The target was a DUF211 domain-containing protein from a Thorarchaeota archaeon.

Target sequence: MGNESLPHGIRRIVLDVLKPHSPRLTDLALMLTRDERVNGLNISLKEVDQNTESITIYIEGDDLSYDSIKEILEQAGAVIHSIDQVVAGRRFVEEVKIQPENS

Starting antibody Fv, with heavy chain (HC) and light chain (LC) each numbered sequentially: VH: EVQLQQSGTVLARPGASVKMSCKASGYTSTKSMSHWVKQRPGQGLEWIGTISPWIDYISYNQKFKGKAKLTAVTSASTAYMEVSSLTNEDSAVYYCTRNVSGPTNYMAYWGQGTSVTVSS VL: DVLMTQTPLSLPVSLGDQASISCRSSQSVLFDGIDLFLEWYLQKPGQSPKLLIYKASNRASGVPDRFSGSGSGTDFTLKISRVEAEDLGVYYCFQNLGSPTFGGGTKLEIK

A model of the two together, with the target as the first chain:
């Protein structure tokens, strides 16, 4: 990315991922940062089963490549279960939540 | 044409170590993953471990932690495995593999195997 | 750890027969959307193994369409619609999630 490039393309991807117990979350985070388009990421552990862990990966960057992120995850033995959110373009468009006031 | 050339047959004594090599040619991806697989005479296949040097990833079958050590030299397109503290149970053919180009970890390319015999 | 059980251990056939090989995982954790981590390999006599099927049902490059893979959860099947002499050898399933593991093998041979 040049200094004159405006942020564009896919800016955030949120992934639901299933992984074996190894690699550790800290190791997986470092592996994902090998993609130069990744500006930052957050991994949250959701569930731990006998052989696997379900995790949510929040990735932000500039013109993110889903295929590159997928390649890193799959080589680490992880699988993308779903794409839960995509944000693209120059401006972040935040989700508007509508909640019932009385339950 | 992708070829994986493994190092030659090894005759070893109990308690020694052996380091074997697996050199790739015709393989164009820099995002390689190498697997290692054991096959004892007349037996099935057993996965030992995986190395993806471009992301600093190594994973071992729990059975082989401490027994096998995986390394690689990416500039030479060569993966290595060292098997230590050899016993008769380590006598086997050892295969190396490589993925296809792309985001997957299947063992698309296989070397010819390195035969290791541990004699008492 | 995961155990992959293949049946039958030996499958004698005549050329032209249909063959069916089963692979079952000992761990029944449902990996809905990820149970495609199953691969099939063929090792012909005196040769290195070769990939036949990845992600349970996808044929590798150069694999004839008489080979098909199916299944989900813990139960997977490899079918050969018309066995040819070049198909003889030992077939292995391989599960690539959790603790990657080969099945014990199924020998396809001429009766």
């Amino acid at each position: 990315m040049g200094n004159e490039s405006l942020p564009h393309g896919i800016r955030r991807i949120v992934l639901d991922v299933l992984k074996p117990h190894s690699p550790r979350l800290t190791d997986l985070a470092l592996m994902l940062t090998r993609d130069e388009r990744v500006n930052g990421l957050n991994i949250s552990l959701k569930e731990v089963d006998q052989n696997t862990e379900s995790i949510t990966i929040y990735i932000e960057g500039d013109d993110l490549s889903y295929d590159s992120i997928k390649e890193i995850l799959e080589q680490a033995g992880a699988v993308i279960h779903s794409i839960d959110q995509v944000v693209a373009g120059r401006r972040f468009v935040e989700e508007v939540k509508i909640q019932p006031e009385n339950s | 044409e992708v070829q994986l050339q493994q190092s030659g047959t090894v005759l070893a004594r109990p308690g020694a170590s052996v380091k074997m090599s697996c050199k790739a040619s015709g393989y164009t991806s820099t995002k390689s993953m190498s697997h290692w697989v054991k096959q004892r005479p007349g037996q099935g296949l057993e996965w030992i471990g995986t190395i993806s040097p471009w992301i600093d990833y190594i994973s071992y079958n729990q059975k082989f932690k401490g027994k096998a050590k995986l390394t690689a030299v990416t500039s030479a397109s060569t993966a290595y495995m060292e098997v230590s503290s050899l016993t008769n149970e380590d006598s086997a053919v050892y295969y190396c593999t490589r993925n296809v180009s792309g985001p997957t970890n299947y063992m698309a390319y296989w070397g010819q195997g390195t035969s290791v015999t541990v004699s008492s | 750890d995961v155990l992959m059980t293949q049946t039958p251990l030996s499958l004698p056939v005549s050329l032209g027969d249909q063959a069916s090989i089963s692979c079952r995982s000992s761990q029944s954790v449902l990996f809905d959307g990820i149970d495609l981590f199953l691969e099939w390999y063929l090792q012909k006599p005196g040769q290195s193994p070769k990939l036949l099927i990845y992600k349970a049902s996808n044929r590798a490059s150069g694999v004839p369409d008489r080979f098909s893979g199916s299944g989900s959860g813990t139960d997977f099947t490899l079918k050969i619609s018309r066995v040819e002499a070049e198909d003889l050898g030992v077939y292995y399933c391989f599960q690539n999630l959790g603790s990657p593991t080969f099945g014990g093998g199924t020998k396809l041979e001429i009766k």

All structures and binding effects described here were inferred by computation, not observed in experiments.

The first trial was HC Y57L, in CDR-H2, where the tyrosine lay against Pro23, Met31, Gln75 and Ala76 of the target. The prediction was that, if tested, this variant would come out level with the starting design, which remained the baseline. Leucine kept only the contact with Met31, suggesting that a fair-sized hydrophobic group against that methionine supplied much of what the position needed.

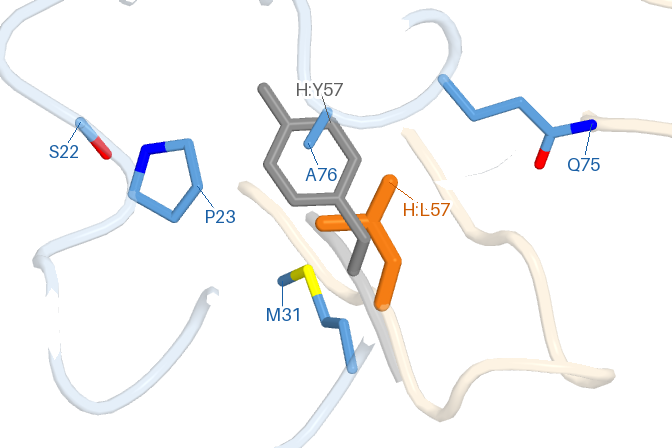
HC Y57L is shown near target Pro23, Met31, Gln75 and Ala76, with the old side chain in gray, the new one in orange and target residues in blue. Each close-up shows one of several predicted models, with close polar atoms joined by dashes; some don't hold up in repeat predictions, and the text doesn't count them.

Next door, HC D56S replaced an aspartate that formed a salt bridge with target Arg34. The antibody's predicted hold on the target loosened, and the mutation was dropped. No reliable pose emerged, so there were no new contacts to inspect, but a neutral hydroxyl was probably a poor substitute for a carboxylate facing arginine.

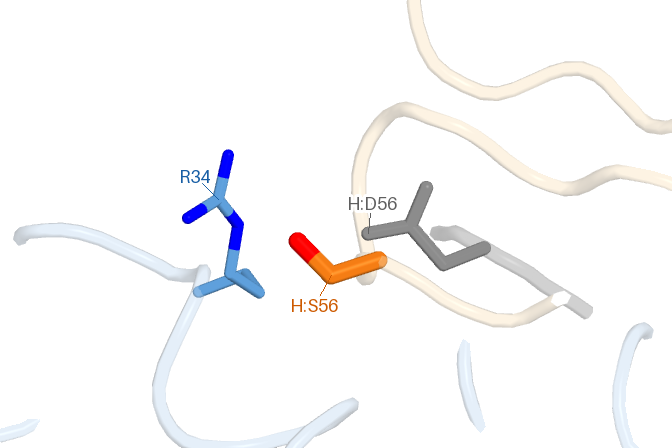
HC D56S is shown beside target Arg34.

HC S52G removed a CDR-H2 hydroxyl that hydrogen-bonded to target Gln75. Computed affinity went down, and the serine stayed. The variant could not be placed on the target with confidence. Losing the hydrogen bond may have mattered, but so may the backbone freedom that glycine brings to a binding loop.

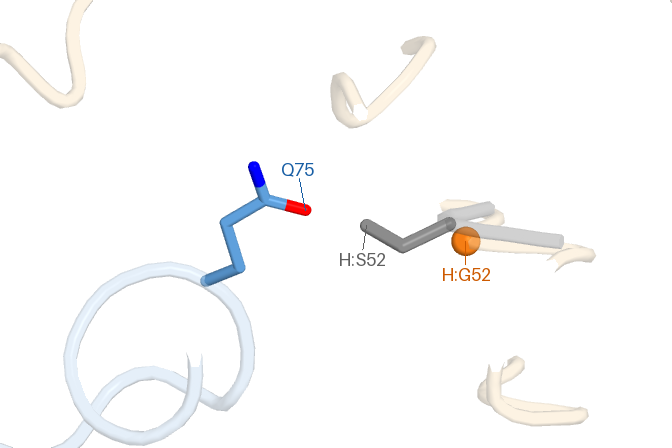
HC S52G is overlaid on the baseline pose, next to target Gln75.

HC S52R exchanged the same serine, and its bond to target Gln75, for a long, positively charged side chain. According to the structural model, binding was essentially unaffected, so the baseline stood. The antibody sat in a different pose, however, with the arginine hydrogen-bonding to the target's Thr33 and the backbone of its Leu30, close to the like charge of target Arg34. The new bonds may have offset that repulsion, but with the pose changed, this said little about whether arginine fitted the original arrangement.

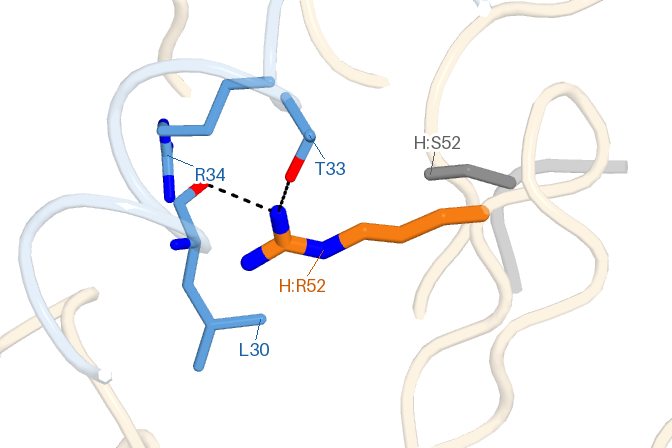
HC S52R is shown in superposition with target Leu30, Thr33 and Arg34.

HC D56G returned to the aspartate paired with target Arg34, this time deleting the side chain. The variant's predicted binding was impaired, and it was set aside. As with serine, the model settled on no convincing pose. Both replacements lacked the negative charge, which pointed to the salt bridge as an anchor for the starting design.

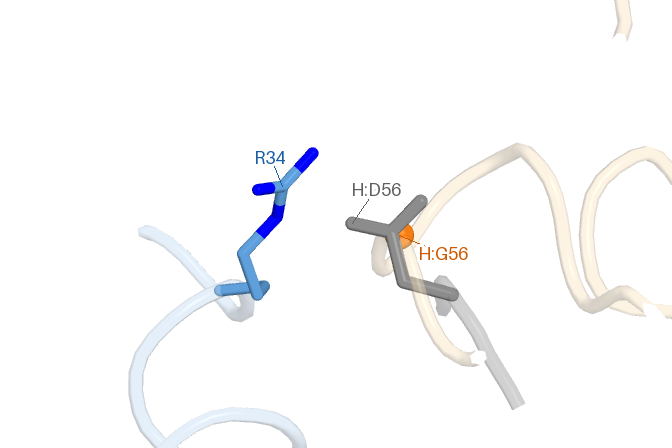
HC D56G is shown with target Arg34.

HC W54Y altered a CDR-H2 tryptophan that rested on the target's helical residues Glu71, Ile72 and Gln75, hydrogen-bonded to that glutamine and made a backbone hydrogen bond with target Arg34. This variant was expected to come out ahead in a test, and it became the baseline. Tyrosine retained the backbone bond and the Ile72 contact while giving up the rest. Around it, HC Ile55 gained packing against target Gln75 and Ala76, and HC Tyr57 gained a hydrogen bond to target Ser22. The smaller ring seemed to let its neighbours settle closer. HC Ser52 lost its bond to target Gln75, so that bond was evidently dispensable here.

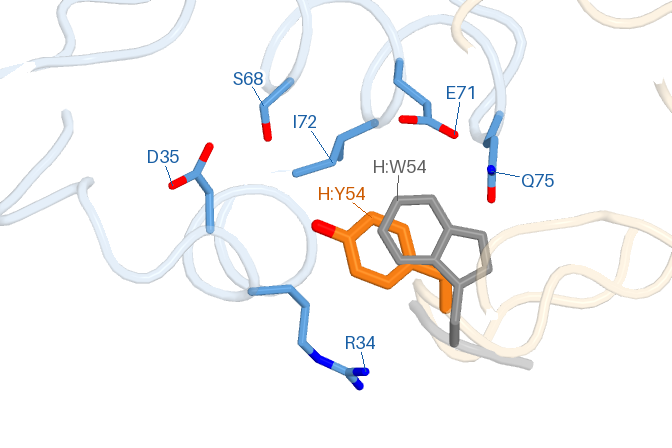
HC W54Y is shown among target Arg34, Ser68, Glu71, Ile72 and Gln75.

On this background, HC Y57A cut back the tyrosine that now bonded to target Ser22 and leaned on target Pro23 and Met31. The modelled hold on the target loosened sharply, and the mutation was discarded. There was no trustworthy pose. Since leucine had been tolerated, albeit on the earlier baseline, the likeliest problem was that a methyl group offered too little hydrophobic bulk to cover target Met31.

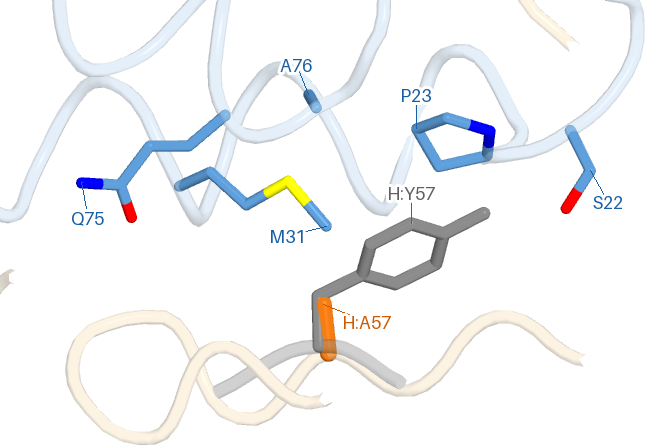
HC Y57A is overlaid on the baseline pose, near target Ser22, Pro23 and Met31.

HC Y54R replaced the newly installed tyrosine, which packed against target Ile72 and made the backbone bond with target Arg34. Predicted affinity fell steeply, and tyrosine was retained. Again the binding mode was unresolved. Arginine would have put a flexible, charged chain against a hydrophobic residue and near another arginine, a site that apparently suited either aromatic ring better.

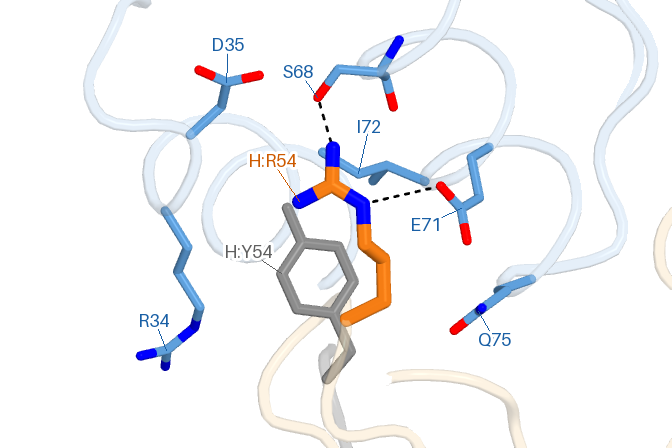
HC Y54R is shown with target Arg34, Glu71, Ile72 and Gln75.

In CDR-H3, HC P103Y changed a proline that rested against target Lys70. The model indicated little effect on binding, and the baseline was kept. The tyrosine found no consistent partner on the target, while LC Lys55 came near the like-charged target Lys70. The extra aromatic surface appeared to go unused.

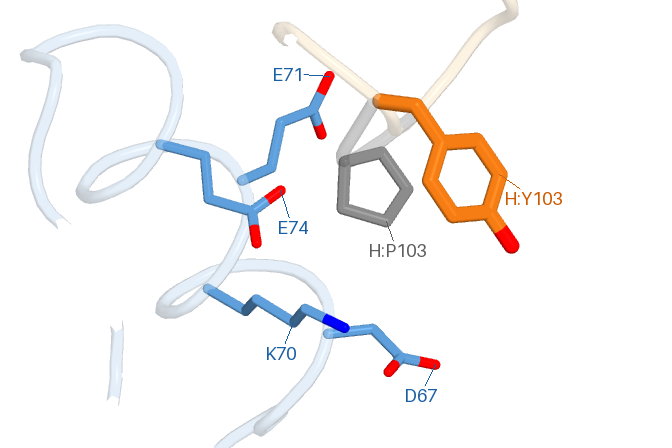
HC P103Y is shown near target Asp67, Lys70, Glu71 and Glu74.

LC L97F, in CDR-L3, enlarged a leucine that only grazed target Gly77 and Val79. Predicted binding was greatly improved, and this variant took over as the baseline. The pose shifted, and the phenylalanine packed against target Lys19, Pro20 and Thr52. LC Phe31 also reached that threonine, and HC Tyr54 picked up target Glu71 and Gln75, although HC Tyr57 lost its bond to target Ser22. A broad, flat ring is well suited to lying against proline and the aliphatic stem of lysine, and it probably filled space that leucine had left open.

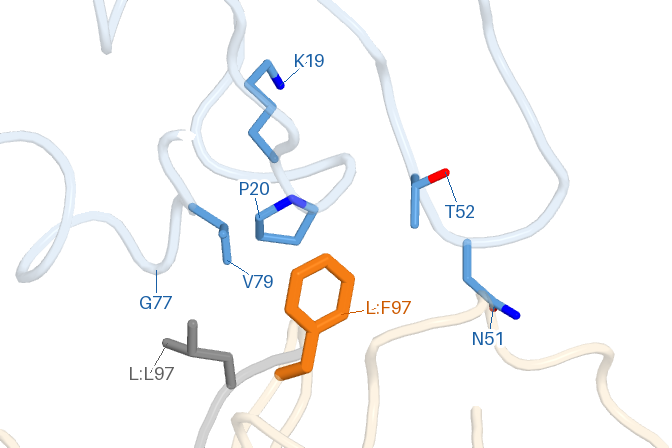
LC L97F is shown with target Lys19, Pro20, Thr52, Gly77 and Val79.

LC F37W enlarged a CDR-L1 phenylalanine that sat on target Val79. The variant was predicted to fall behind the baseline if tested, and it was not carried forward. Tryptophan kept the valine and added target Glu74, and the pose moved, bringing LC Phe97 onto target Leu18 and Val79. However, HC Tyr54 came away from target Glu71 and Gln75, and LC Phe31 from target Thr52. The bulkier ring seemed to win local contacts at the expense of the fit across both chains.

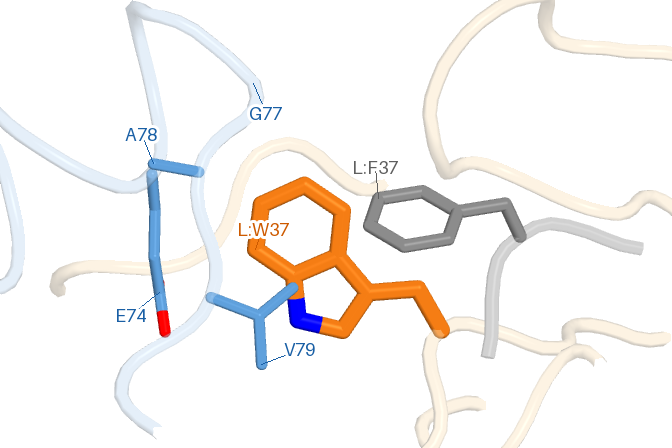
LC F37W is shown beside target Glu74 and Val79.

HC S101P changed a CDR-H3 serine that had no persistent contact with the target. The computed hold was about the same, so the serine was left in place. Proline just brushed target Glu71, and any stiffening of the loop apparently brought little benefit.

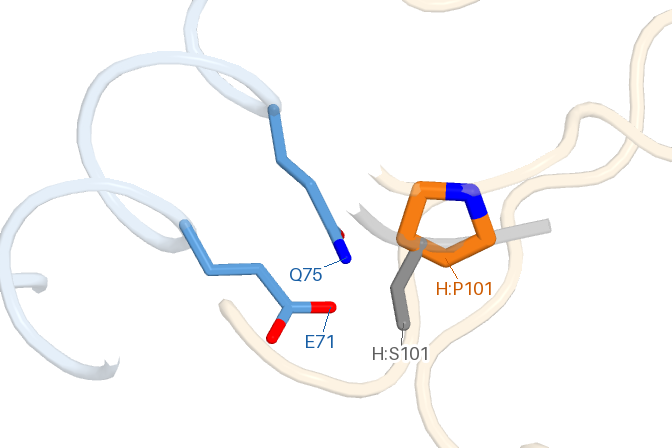
HC S101P is shown near target Glu71 and Gln75.

HC P103H revisited the CDR-H3 proline, which by now only skimmed target Glu74. Predicted affinity went up, and the mutation joined the baseline. Histidine made equally marginal contact with that glutamate, so the contacts did not explain the gain. Nor was removing proline an obvious explanation, since tyrosine had made no difference on the preceding baseline.

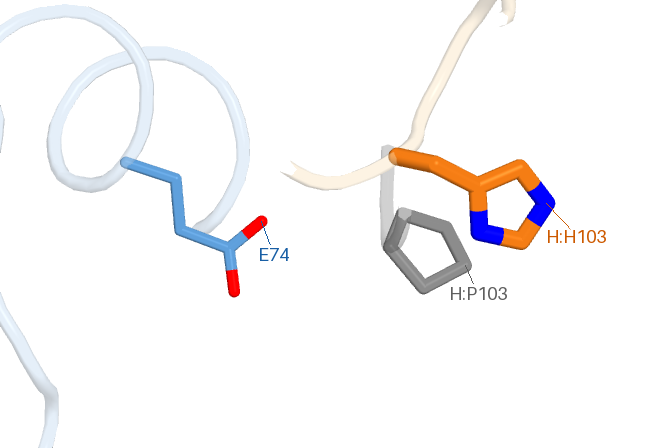
HC P103H is shown next to target Glu74.

LC G33N added a side chain to a CDR-L1 glycine that did not consistently touch the target. In the model, binding was left much as before, and the mutation was not adopted. Asparagine found no partner either, which probably accounted for the neutral result, and LC Leu36 lost its packing against target Val79 at no evident cost.

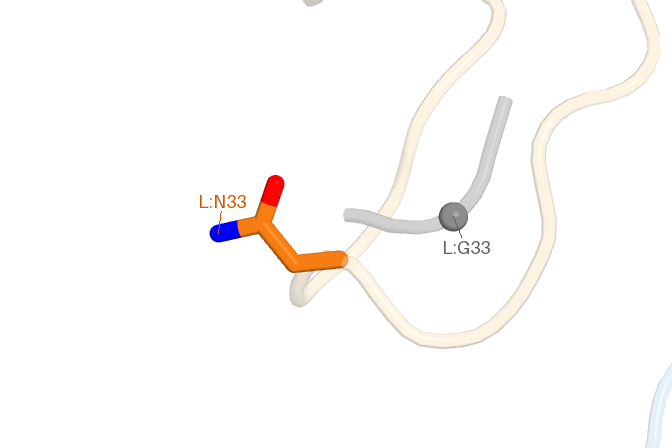
LC G33N is shown in superposition, with no target residue close enough to draw.

HC S32D placed a negative charge in CDR-H1, at a serine with no stable target contact. Predicted binding was essentially unchanged, and the baseline remained. The aspartate likewise did not engage the target, so its charge seemed to have nothing to act on. The contact between LC Leu36 and target Val79 again disappeared.

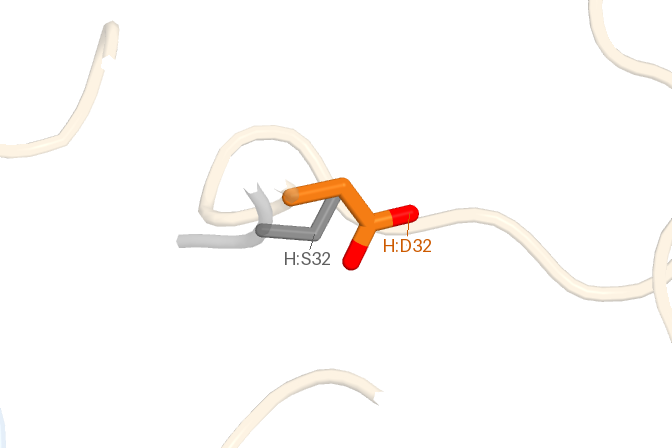
HC S32D is shown with no target residue near enough to include.

The best design overall carried HC W54Y, LC L97F and HC P103H. It was predicted to bind far better than the starting antibody, with moderate confidence in the modelled interface.

Final sequence: VH: EVQLQQSGTVLARPGASVKMSCKASGYTSTKSMSHWVKQRPGQGLEWIGTISPYIDYISYNQKFKGKAKLTAVTSASTAYMEVSSLTNEDSAVYYCTRNVSGHTNYMAYWGQGTSVTVSS VL: DVLMTQTPLSLPVSLGDQASISCRSSQSVLFDGIDLFLEWYLQKPGQSPKLLIYKASNRASGVPDRFSGSGSGTDFTLKISRVEAEDLGVYYCFQNFGSPTFGGGTKLEIK

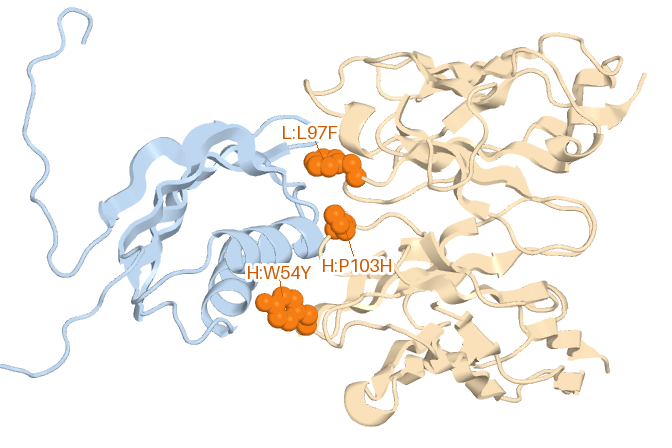
The complete final complex is shown with the target in pale blue, the antibody in pale orange and the mutated side chains as orange spheres.

Taken together, the predictions favored hydrophobic and aromatic side chains of well-matched size on two neighbouring surfaces. On the target's helical face, they preferred tyrosine at HC 54, packing on target Ile72 and hydrogen-bonding to target Ser68 and, through the backbone, Arg34. HC Ile55 covered target Met31, Ile72, Gln75 and Ala76, while HC 57 needed a substantial hydrophobic group, such as tyrosine or leucine, against target Met31. HC Lys31, Met33 and Asn105 added contacts along target Glu71, Glu74 and Gln75, though they were never varied. Aspartate was preferred at HC 56, even though its salt bridge was not among the final contacts, and histidine was favored at HC 103 for reasons that remained unclear.

On the target's strands and adjoining loops, the predictions favored phenylalanine at LC 97 against target Lys19, Pro20 and Thr52, the largest single gain, alongside LC Phe31 on target Leu18 and Thr52 and LC Phe37 on target Val79. They argued against glycine at HC 52, serine or glycine at HC 56, alanine at HC 57, arginine at HC 54 and the extra bulk of tryptophan at LC 37, and they offered little reward for adding polar groups that did not reach the target.